The target was 7,8-dihydroneopterin aldolase from a Dehalococcoidia bacterium.

Target sequence: MNPSDKIVLEGMQFYGYHGVHAEERVLGQSFIVDIEIVLDLRPAGLSDDIGDTLSYSVVYAIVKGEVEGPSKSLLESLAEGIAQKVISNDIVVSTTVRVRKANPPIKGAVVSTVGIEIYRTKNCDY

Starting nanobody, numbered sequentially along its chain like the target: QVQLQESGGGLVQPGGSLRLSCAASGTSVVIYGMGWYRQAPGKERELVASILTDGYIKYAESVEGRFTISRDNVKNTLYLQMNSLKPEDTAMYYCRDFLYRSWGQGTQVTVSS

Here is the predicted structure of the unmutated complex.
């Protein structure tokens, strides 16, 4: 396996109600998700069989379902849910998930976005 | 995780029909895409038919026009209607989800007089 092989989805945007503040949970906001998924892409490249890879549309549906699903207080929890569903796929080696808020609720702050990025692998020691 | 259970196999005469079902439990996976595979004795498992998240359907050339894949998102169930069966269709048939890449236990289809 080539450890550099990856599936990449960047800039996925969904409306959600995650946050600790009441206005976030009531009014909602846009969330931007980026994901990289490490797996060996050669089997699907040779077979042309969707069952030998993790399709972009499945990844998109996972992210959409998590962001548009039940509200979380923390971006860390949201990102963790996405990562855990992705790494449950048996051919996935690891994933990097970034979740950002476009309108961060930080009083007085001058920032474009705030967010978190996590990395998870099947050989988790937690 | 998901558990997949195939049913509907059996012994059928050439030219006959069978309908396979694959019930998924544990989580709703049919909307993420699924496929039917088969394995004849001494052969590798091969894709027979697949249906993707967006509804795009693909068939193996050997079954196109004779087999029809479908799904019921409410029942979380995948189907394979097999018509005009031939002895060459004899195999163990498996369903597979494309989210977790899980396999069912399989259901035997035997086409013989």
């Amino acid at each position: 396996m080539n450890p550099s092989d990856k599936i990449v989805l960047e800039g996925m945007q969904f409306y959600g109600y995650h946050g600790v503040h009441a206005e976030e949970r009531v009014l909602g906001q846009s969330f931007i998700v980026d994901i990289e998924i490490v797996l060996d892409l050669r089997p699907a490249g040779l077979s042309d069989d969707i069952g030998d890879t993790l399709s972009y549309s499945v990844v998109y549906a996972i992210v959409k379902g998590e962001v548009e699903g039940p509200s979380k207080s923390l971006l860390e929890s949201l990102a963790e849910g996405i990562a855990q569903k992705v790494i449950s796929n048996d051919i996935v080696v690891s994933t990097t998930v970034r979740v950002r808020k476009a309108n961060p609720p930080i009083k007085g702050a001058v920032v474009s976005t705030v967010g978190i990025e996590i990395y998870r692998t099947k050989n988790c020691d937690y | 995780q998901v558990q997949l259970q195939e049913s509907g196999g059996g012994l059928v005469q050439p030219g006959g029909s069978l309908r396979l079902s694959c019930a998924a439990s544990g989580t709703s996976v049919v909307i993420y895409g699924m496929g039917w595979y088969r394995q004849a004795p001494g052969k590798e498992r091969e894709l027979v038919a697949s249906i993707l998240t967006d509804g795009y359907i693909k068939y193996a050339e050997s079954v196109e026009g004779r087999f029809t894949i479908s799904r019921d998102n409410v029942k979380n169930t995948l189907y394979l209607q097999m018509n005009s069966l031939k002895p060459e269709d004899t195999a163990m048939y498996y369903c597979r989800d494309f989210l977790y890449r899980s396999w069912g236990q399989g259901t035997q289809v035997t086409v013989s007089s």

All structures here were computed, and every change in binding reflects how a prediction model judged the variant's interface, with nothing measured.

The first variant, S28D/L52M, ranked higher than the starting nanobody and became the incumbent. In CDR2, methionine rested against the target's I50 as leucine had, keeping a hydrophobic pairing with a more flexible side chain. Position 28 in CDR1 had no consistent partner as either serine or aspartate. The new contact came from the binder's unedited Y32, which reached the target's I62. That may have helped, but neither edit could be credited alone.

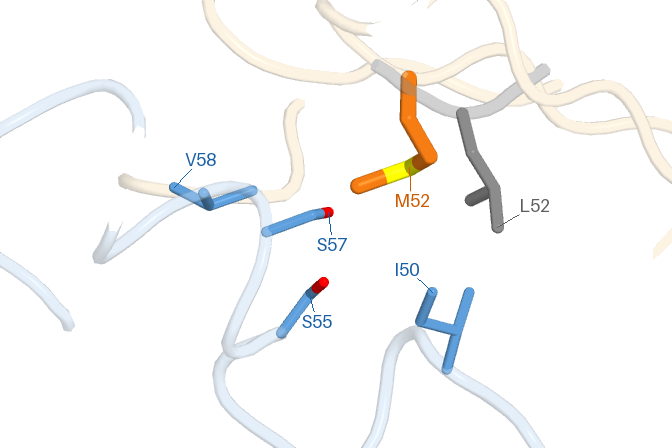
L52M, with the old side chain in gray, the new one in orange, and target residues I50, S55, S57 and V58 in blue. Each close-up shows one of several predicted models, with close polar atoms joined by dashes; only those that persist from model to model count as bonds in the text.

T53M/Y56I, both in CDR2, was expected to be a stronger binder again, so the incumbent now carried these edits along with the first pair. The contacts did not explain the gain. Threonine 53 had sat against A61 on a target helix, whereas methionine only grazed it, and position 56 made no lasting contact before or after.

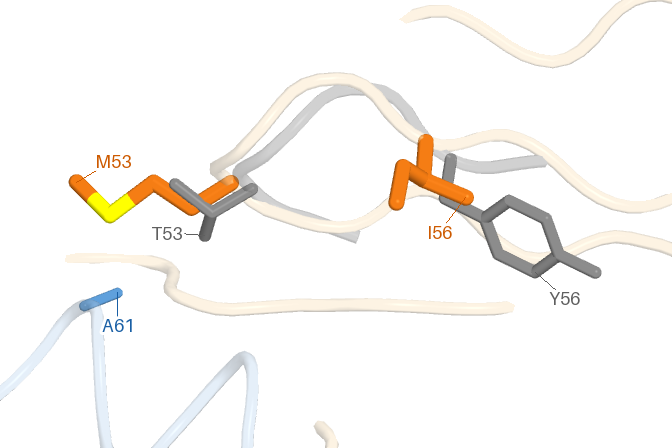
T53M/Y56I, shown with the target's A61.

F98Y/Y100F ranked far lower than the incumbent. These CDR3 edits added a hydroxyl to one aromatic ring and removed it from another. Tyrosine 98 still lay against the target's I50 and G51, but phenylalanine 100 merely brushed S88 and D90, where tyrosine had packed against S88. Either a polar group beside I50 or the looser fit at S88 could have been costly.

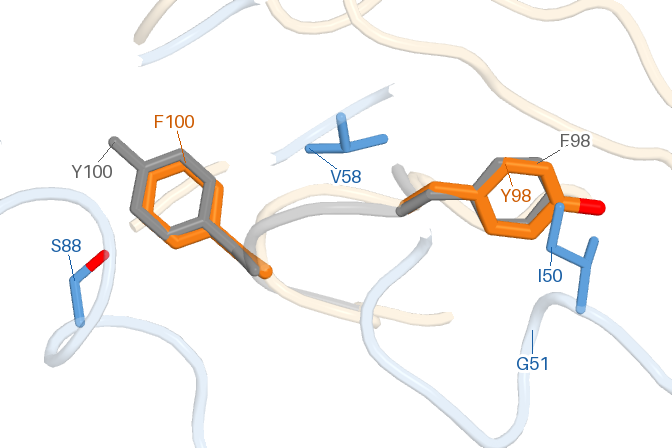
F98Y/Y100F near target residues I50, G51, V58 and S88.

With Y100K/R101F, the nanobody was expected to be a much weaker binder, and the model could not place it confidently. The incumbent's R101 hydrogen-bonded to the backbone of the target's G51, packed against N89, D90 and I91, and formed a salt bridge with D90. Phenylalanine has neither the charge nor the side-chain donors for those polar interactions. Moving the positive charge to position 100, at the expense of the ring against S88, did not compensate.

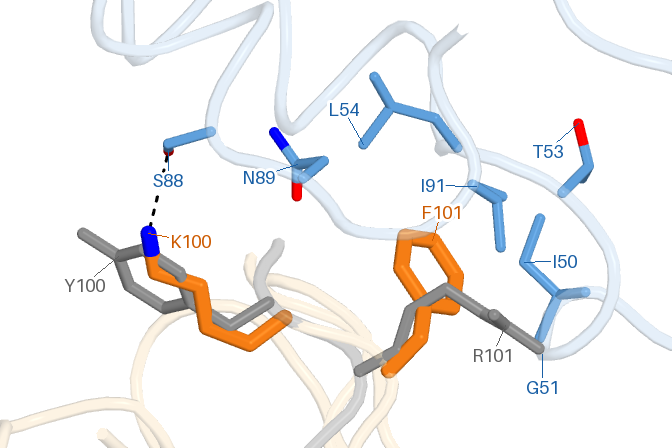
Y100K/R101F among target residues including G51, S88, N89 and I91.

Y32Q/M53V also ranked far lower, with no reliable pose. In the incumbent, Y32 of CDR1 covered the target's V58, A61 and I62 and hydrogen-bonded to K85. Glutamine can make hydrogen bonds, but it offers no broad ring to such a hydrophobic helix face. That seemed the likelier problem, since M53 had hardly touched the target, although valine was not tested separately.

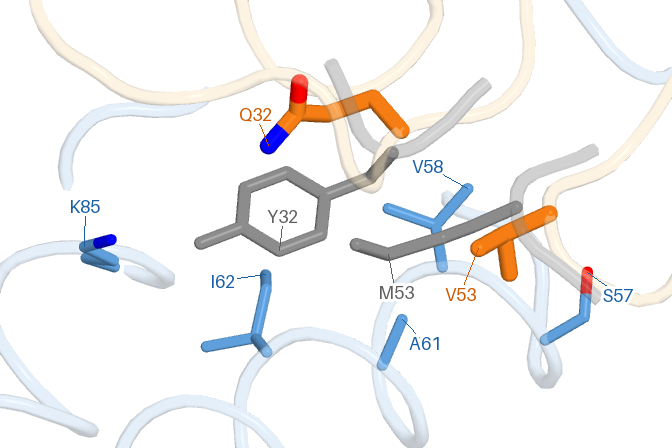
Y32Q/M53V beside the target's V58, A61, I62 and K85.

The variant M53F/R101S was expected to be a weaker binder than the incumbent. Phenylalanine 53 made fuller contact with the target's A61, but the short serine at 101 only skimmed G51, N89, D90 and I91, losing arginine's hydrogen bond and salt bridge. The binder's R96 gained packing against G51 and a salt bridge with the target's D52. These additions apparently did not make up for the lost arginine.

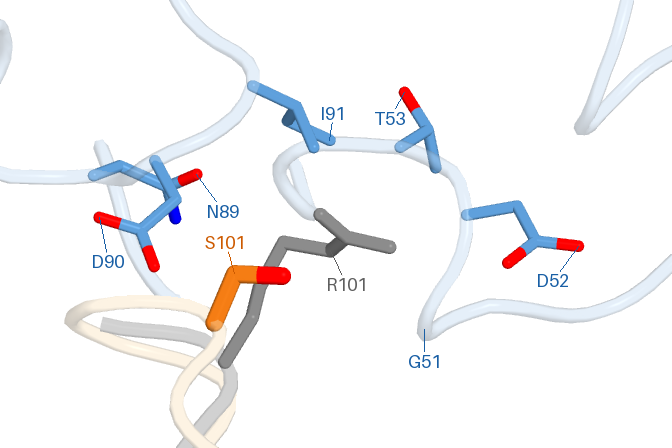
R101S with target residues G51, D52, N89, D90 and I91.

F98Y/L99F ranked far below the incumbent, and its position on the target was uncertain. The binder's L99 had nestled against V58 and I62 of the target while its backbone hydrogen-bonded to N89. Phenylalanine is also hydrophobic, but its larger, rigid ring may not have fitted that space. F98Y had already appeared in a poor variant, so it could equally have been responsible.

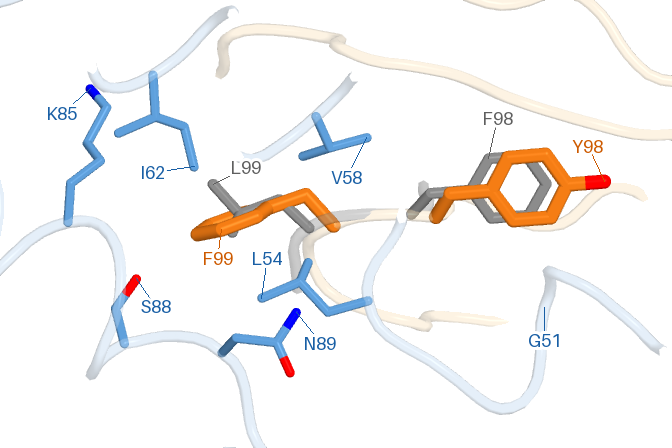
F98Y/L99F near the target's G51, V58, I62 and N89.

Replacing two CDR3 arginines in R96Y/R101Y gave what was expected to be a far weaker binder, without a dependable pose. Both arginines had donated hydrogen bonds to the backbone of the target's G51, in a loop flanked by D49 and D52, and R101 had also paired with D90. Tyrosine can donate a hydrogen bond, but it is uncharged and differently shaped, probably a poor match for this acidic surface.

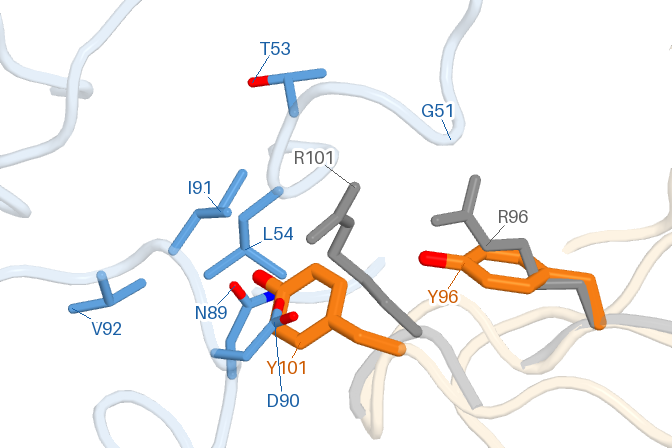
R96Y/R101Y laid onto the incumbent's pose, with target residues including G51, N89, D90 and I91.

F98Y/Y100H ranked much lower as well, and the model found no convincing placement for it. The edits put a hydroxyl on the ring that had covered the target's I50 and G51, and a smaller, more polar ring where Y100 had met S88. Suspicion of F98Y grew, though it had always come with another CDR3 edit.

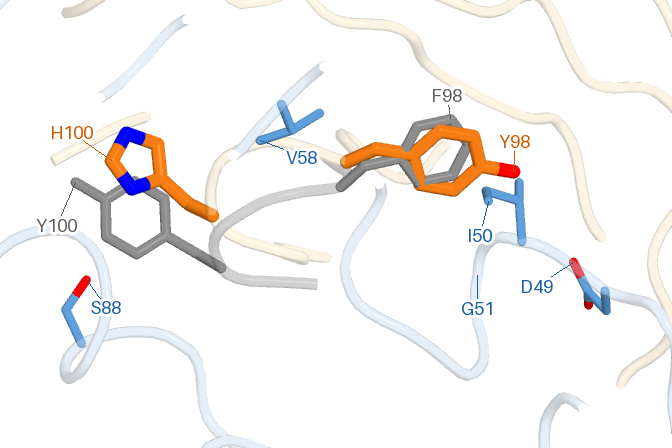
F98Y/Y100H alongside target residues D49, I50, G51, V58 and S88.

The chemically conservative Y32F/L99I was expected to be a much weaker binder and could not be positioned with confidence. Phenylalanine lacks the hydroxyl available to Y32 for bonding with the target's K85. Isoleucine matches leucine in size but branches closer to the backbone, which could have spoiled the fit against V58 and I62. Hydrophobicity alone did not appear to satisfy this patch.

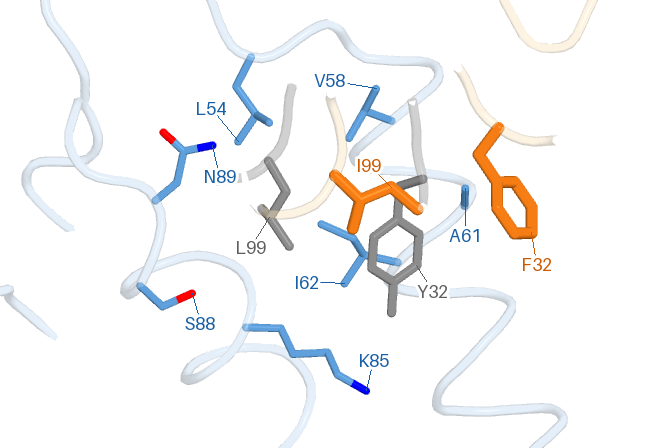
Y32F/L99I against the target's V58, A61, I62, K85 and N89.

Y32F/F98Y ranked far lower, though it retained a pose that could be examined. Phenylalanine 32 stayed on the target's V58 and A61 but lost I62 and the hydrogen bond to K85, while tyrosine 98 kept I50 and G51. Elsewhere, the binder's L99 came away from V58 and R101 stopped packing against D90, although R96 gained a salt bridge with D52. Two changes as small as a hydroxyl seemed to have loosened neighbouring contacts too.

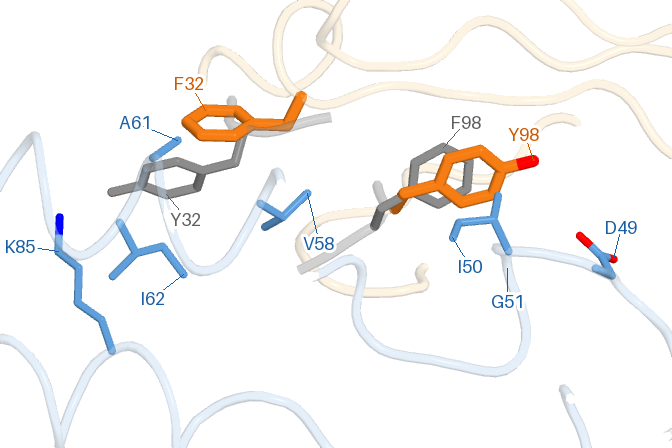
Y32F/F98Y with target residues I50, G51, V58, A61, I62 and K85.

D54E/R96S was expected to be a weaker binder. In CDR2, the longer glutamate hydrogen-bonded to the target's S57, which aspartate had only brushed, but serine 96 lost arginine's bond to the G51 backbone and found no steady replacement. The binder's M53 gained contact with S57, and Y100 made a backbone-to-backbone hydrogen bond with D90. However, Y32 lost I62 and its bond to K85, and the framework residue Y37 lost its hydrogen bond to D49. The losses suggested that R96 helped seat the whole nanobody, though glutamate may have contributed to the shift.

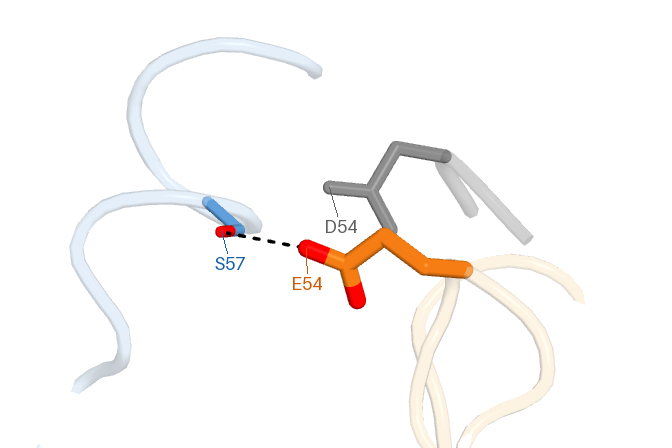
D54E next to the target's S57.

F98N/Y100L fell far down the ranking, with no trustworthy pose. Both aromatic rings of CDR3 were gone. Asparagine is small and polar, an unlikely substitute for phenylalanine over the target's I50 and the exposed backbone at G51. Leucine kept some hydrophobic bulk at 100, but without the flat face and hydroxyl of the tyrosine that had met S88.

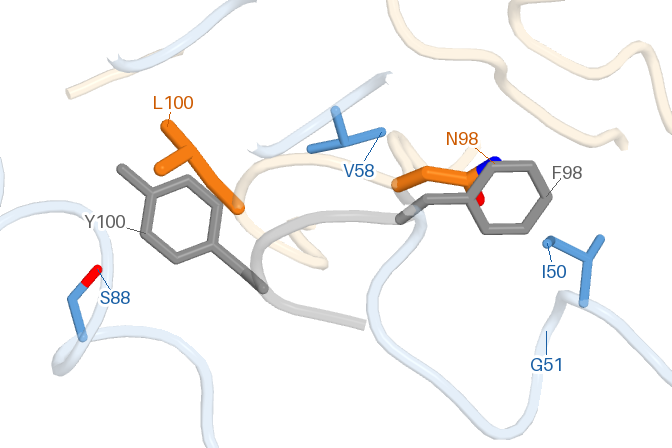
F98N/Y100L near target residues I50, G51, V58 and S88.

For Y32D/L99P, the expectation was a far weaker binder, and no clear binding mode emerged. Aspartate might in principle pair with the target's K85, but it is short and would bring a charge to the nonpolar V58, A61 and I62. Proline restricts the loop's shape and lacks a backbone NH, so it could have disrupted both L99's packing and its main-chain bond to N89.

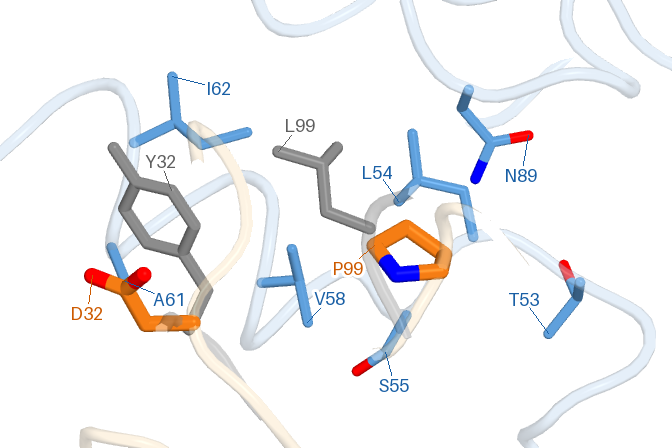
Y32D/L99P laid onto the incumbent's pose, beside the target's V58, A61, I62 and N89.

R96L/L99R, which exchanged two CDR3 side chains, ranked much lower and left the pose unresolved. Leucine at 96 could not supply arginine's hydrogen bond to the target's G51, and arginine at 99 put a charge where leucine had met V58 and I62. The net charge was unchanged, suggesting that the placement of charged and hydrophobic groups was what mattered.

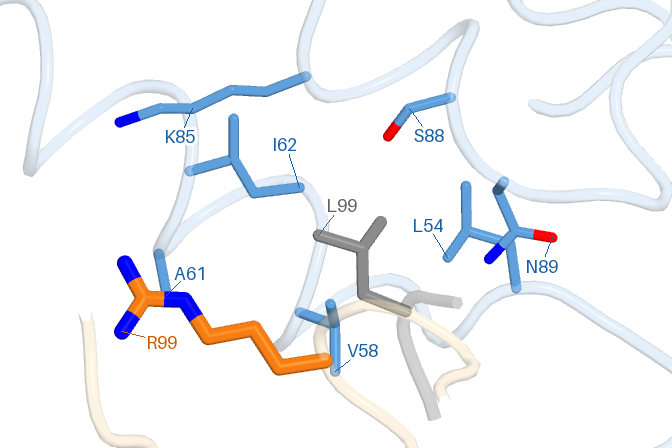
L99R among target residues including V58, I62, K85 and N89.

M52W/R101H was expected to be a substantially weaker binder, and the model did not settle on a pose. Tryptophan is far bulkier than the leucine and methionine that had each fitted against the target's I50. Histidine is shorter than arginine and mostly uncharged at neutral pH, so it was unlikely to span G51 and D90 in the same way. Either edit could have caused the drop.

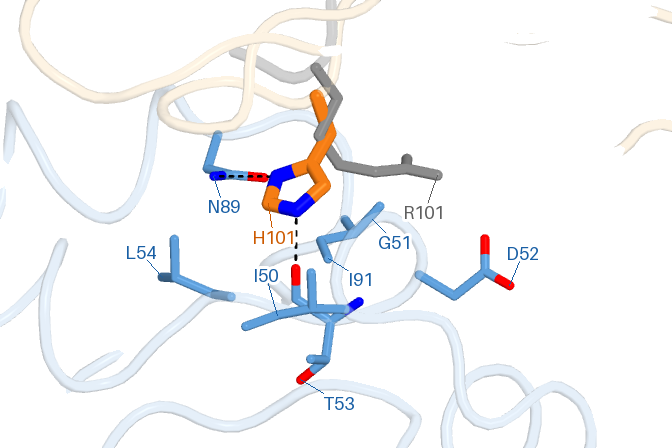
R101H with target residues including I50, G51, N89 and I91.

Y32F/F98G ranked far lower, again without a secure placement. Glycine removed the whole side chain that had covered the target's I50 and G51, and may also have made CDR3 more flexible. At position 32, phenylalanine once more gave up the hydroxyl near K85, a change shared with earlier poor variants but never tested alone.

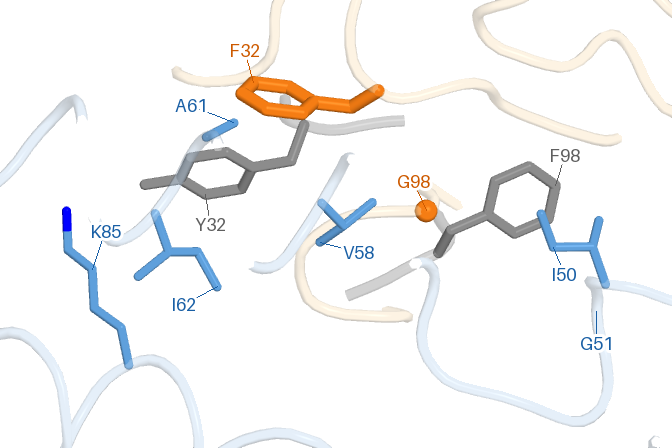
Y32F/F98G near the target's I50, G51, V58, A61, I62 and K85.

Y32H/F98R was expected to be a much weaker binder, and its pose was also in doubt. Histidine kept a ring at 32, but with less reach toward the target's K85 and less nonpolar surface for V58, A61 and I62. Arginine at 98 might have seemed suited to the acidic loop nearby, yet phenylalanine's actual partners there had been the uncharged I50 and G51.

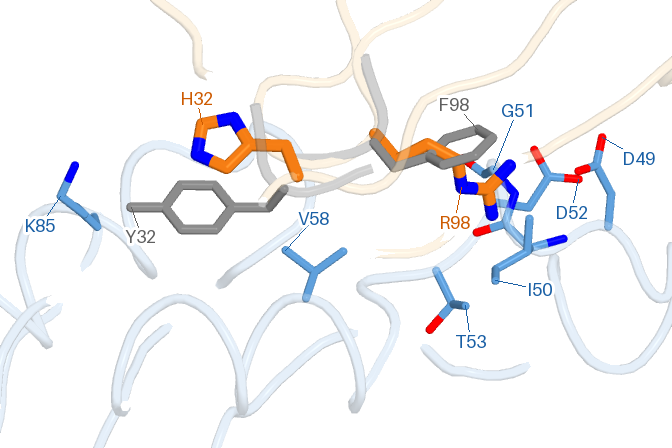
Y32H/F98R laid onto the incumbent's pose, with target residues including D49, I50, G51, V58 and K85.

V29S/D54Q ranked higher than the incumbent and replaced it. Glutamine 54 packed against the target's S57 and hydrogen-bonded to its backbone, where aspartate had made only glancing contact. A longer, neutral amide that can donate a hydrogen bond plausibly suited this spot. The binder's Y32 also gained packing against K85, and R96 against G51. Position 29 in CDR1 had no stable contact as valine or serine, but an indirect contribution could not be excluded.

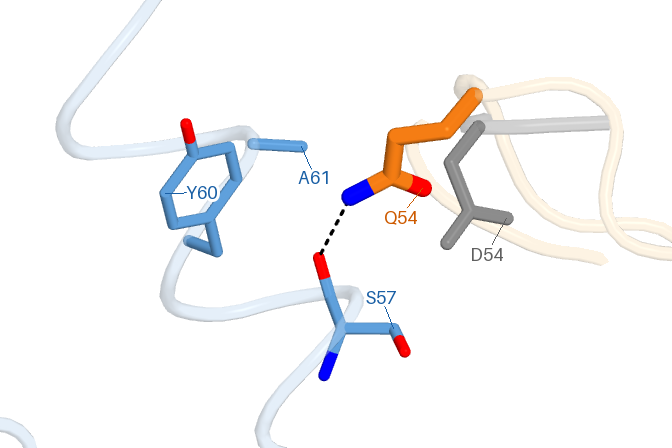
D54Q beside target residues S57, Y60 and A61.

That variant was the best overall, carrying S28D/V29S/L52M/T53M/D54Q/Y56I. It ranked far higher than the starting nanobody, with moderate confidence in the predicted interface. In its modelled complex, D28 formed a salt bridge with the target's K85, M52 touched S57 as well as I50, and M53 packed against A61. None of those contacts had been steady when the edits were first made.

Final sequence: QVQLQESGGGLVQPGGSLRLSCAASGTDSVIYGMGWYRQAPGKERELVASIMMQGIIKYAESVEGRFTISRDNVKNTLYLQMNSLKPEDTAMYYCRDFLYRSWGQGTQVTVSS

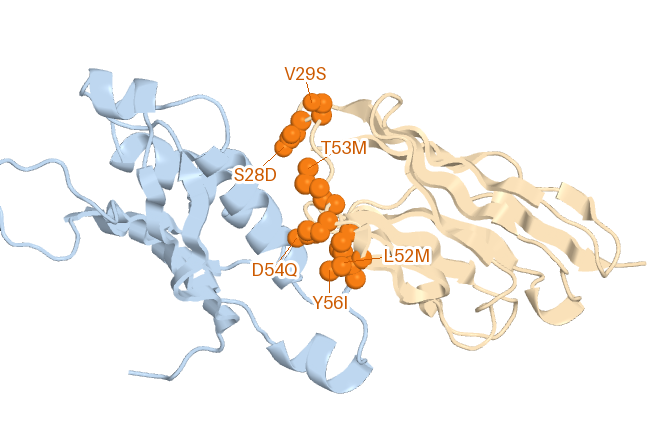
The final complex, with the target in pale blue, the binder in pale orange, and side chains that differ from the start as orange spheres.

On this target, the predictions favored close hydrophobic packing on the helix bearing V58, A61 and I62, together with polar bonds to the surrounding residues. Tyrosine at binder position 32 covered that helix and bonded to K85, while leucine at 99 fitted V58 and I62 and bonded through its backbone to N89. Phenylalanine at 98 suited the target's I50 and G51, and tyrosine at 100 suited S88. Arginines at 96 and 101 supplied hydrogen bonds to the G51 backbone, with R101 also pairing with D90. The framework's Y37 added a bond to D49.

The predicted gains came from edits in CDR1 and CDR2 that left this core intact. They favored flexible nonpolar side chains at 52 and 53, a neutral amide at 54 for the target's S57, and possibly an acid at 28 near K85. Because edits always came in pairs, these preferences remain inferences. The changes to avoid were removing either arginine, putting charge against the hydrophobic patches, and altering the core's aromatic rings or leucine: every variant that changed position 32, 96 or any of 98 to 101 ranked lower, even when the substitutions looked conservative.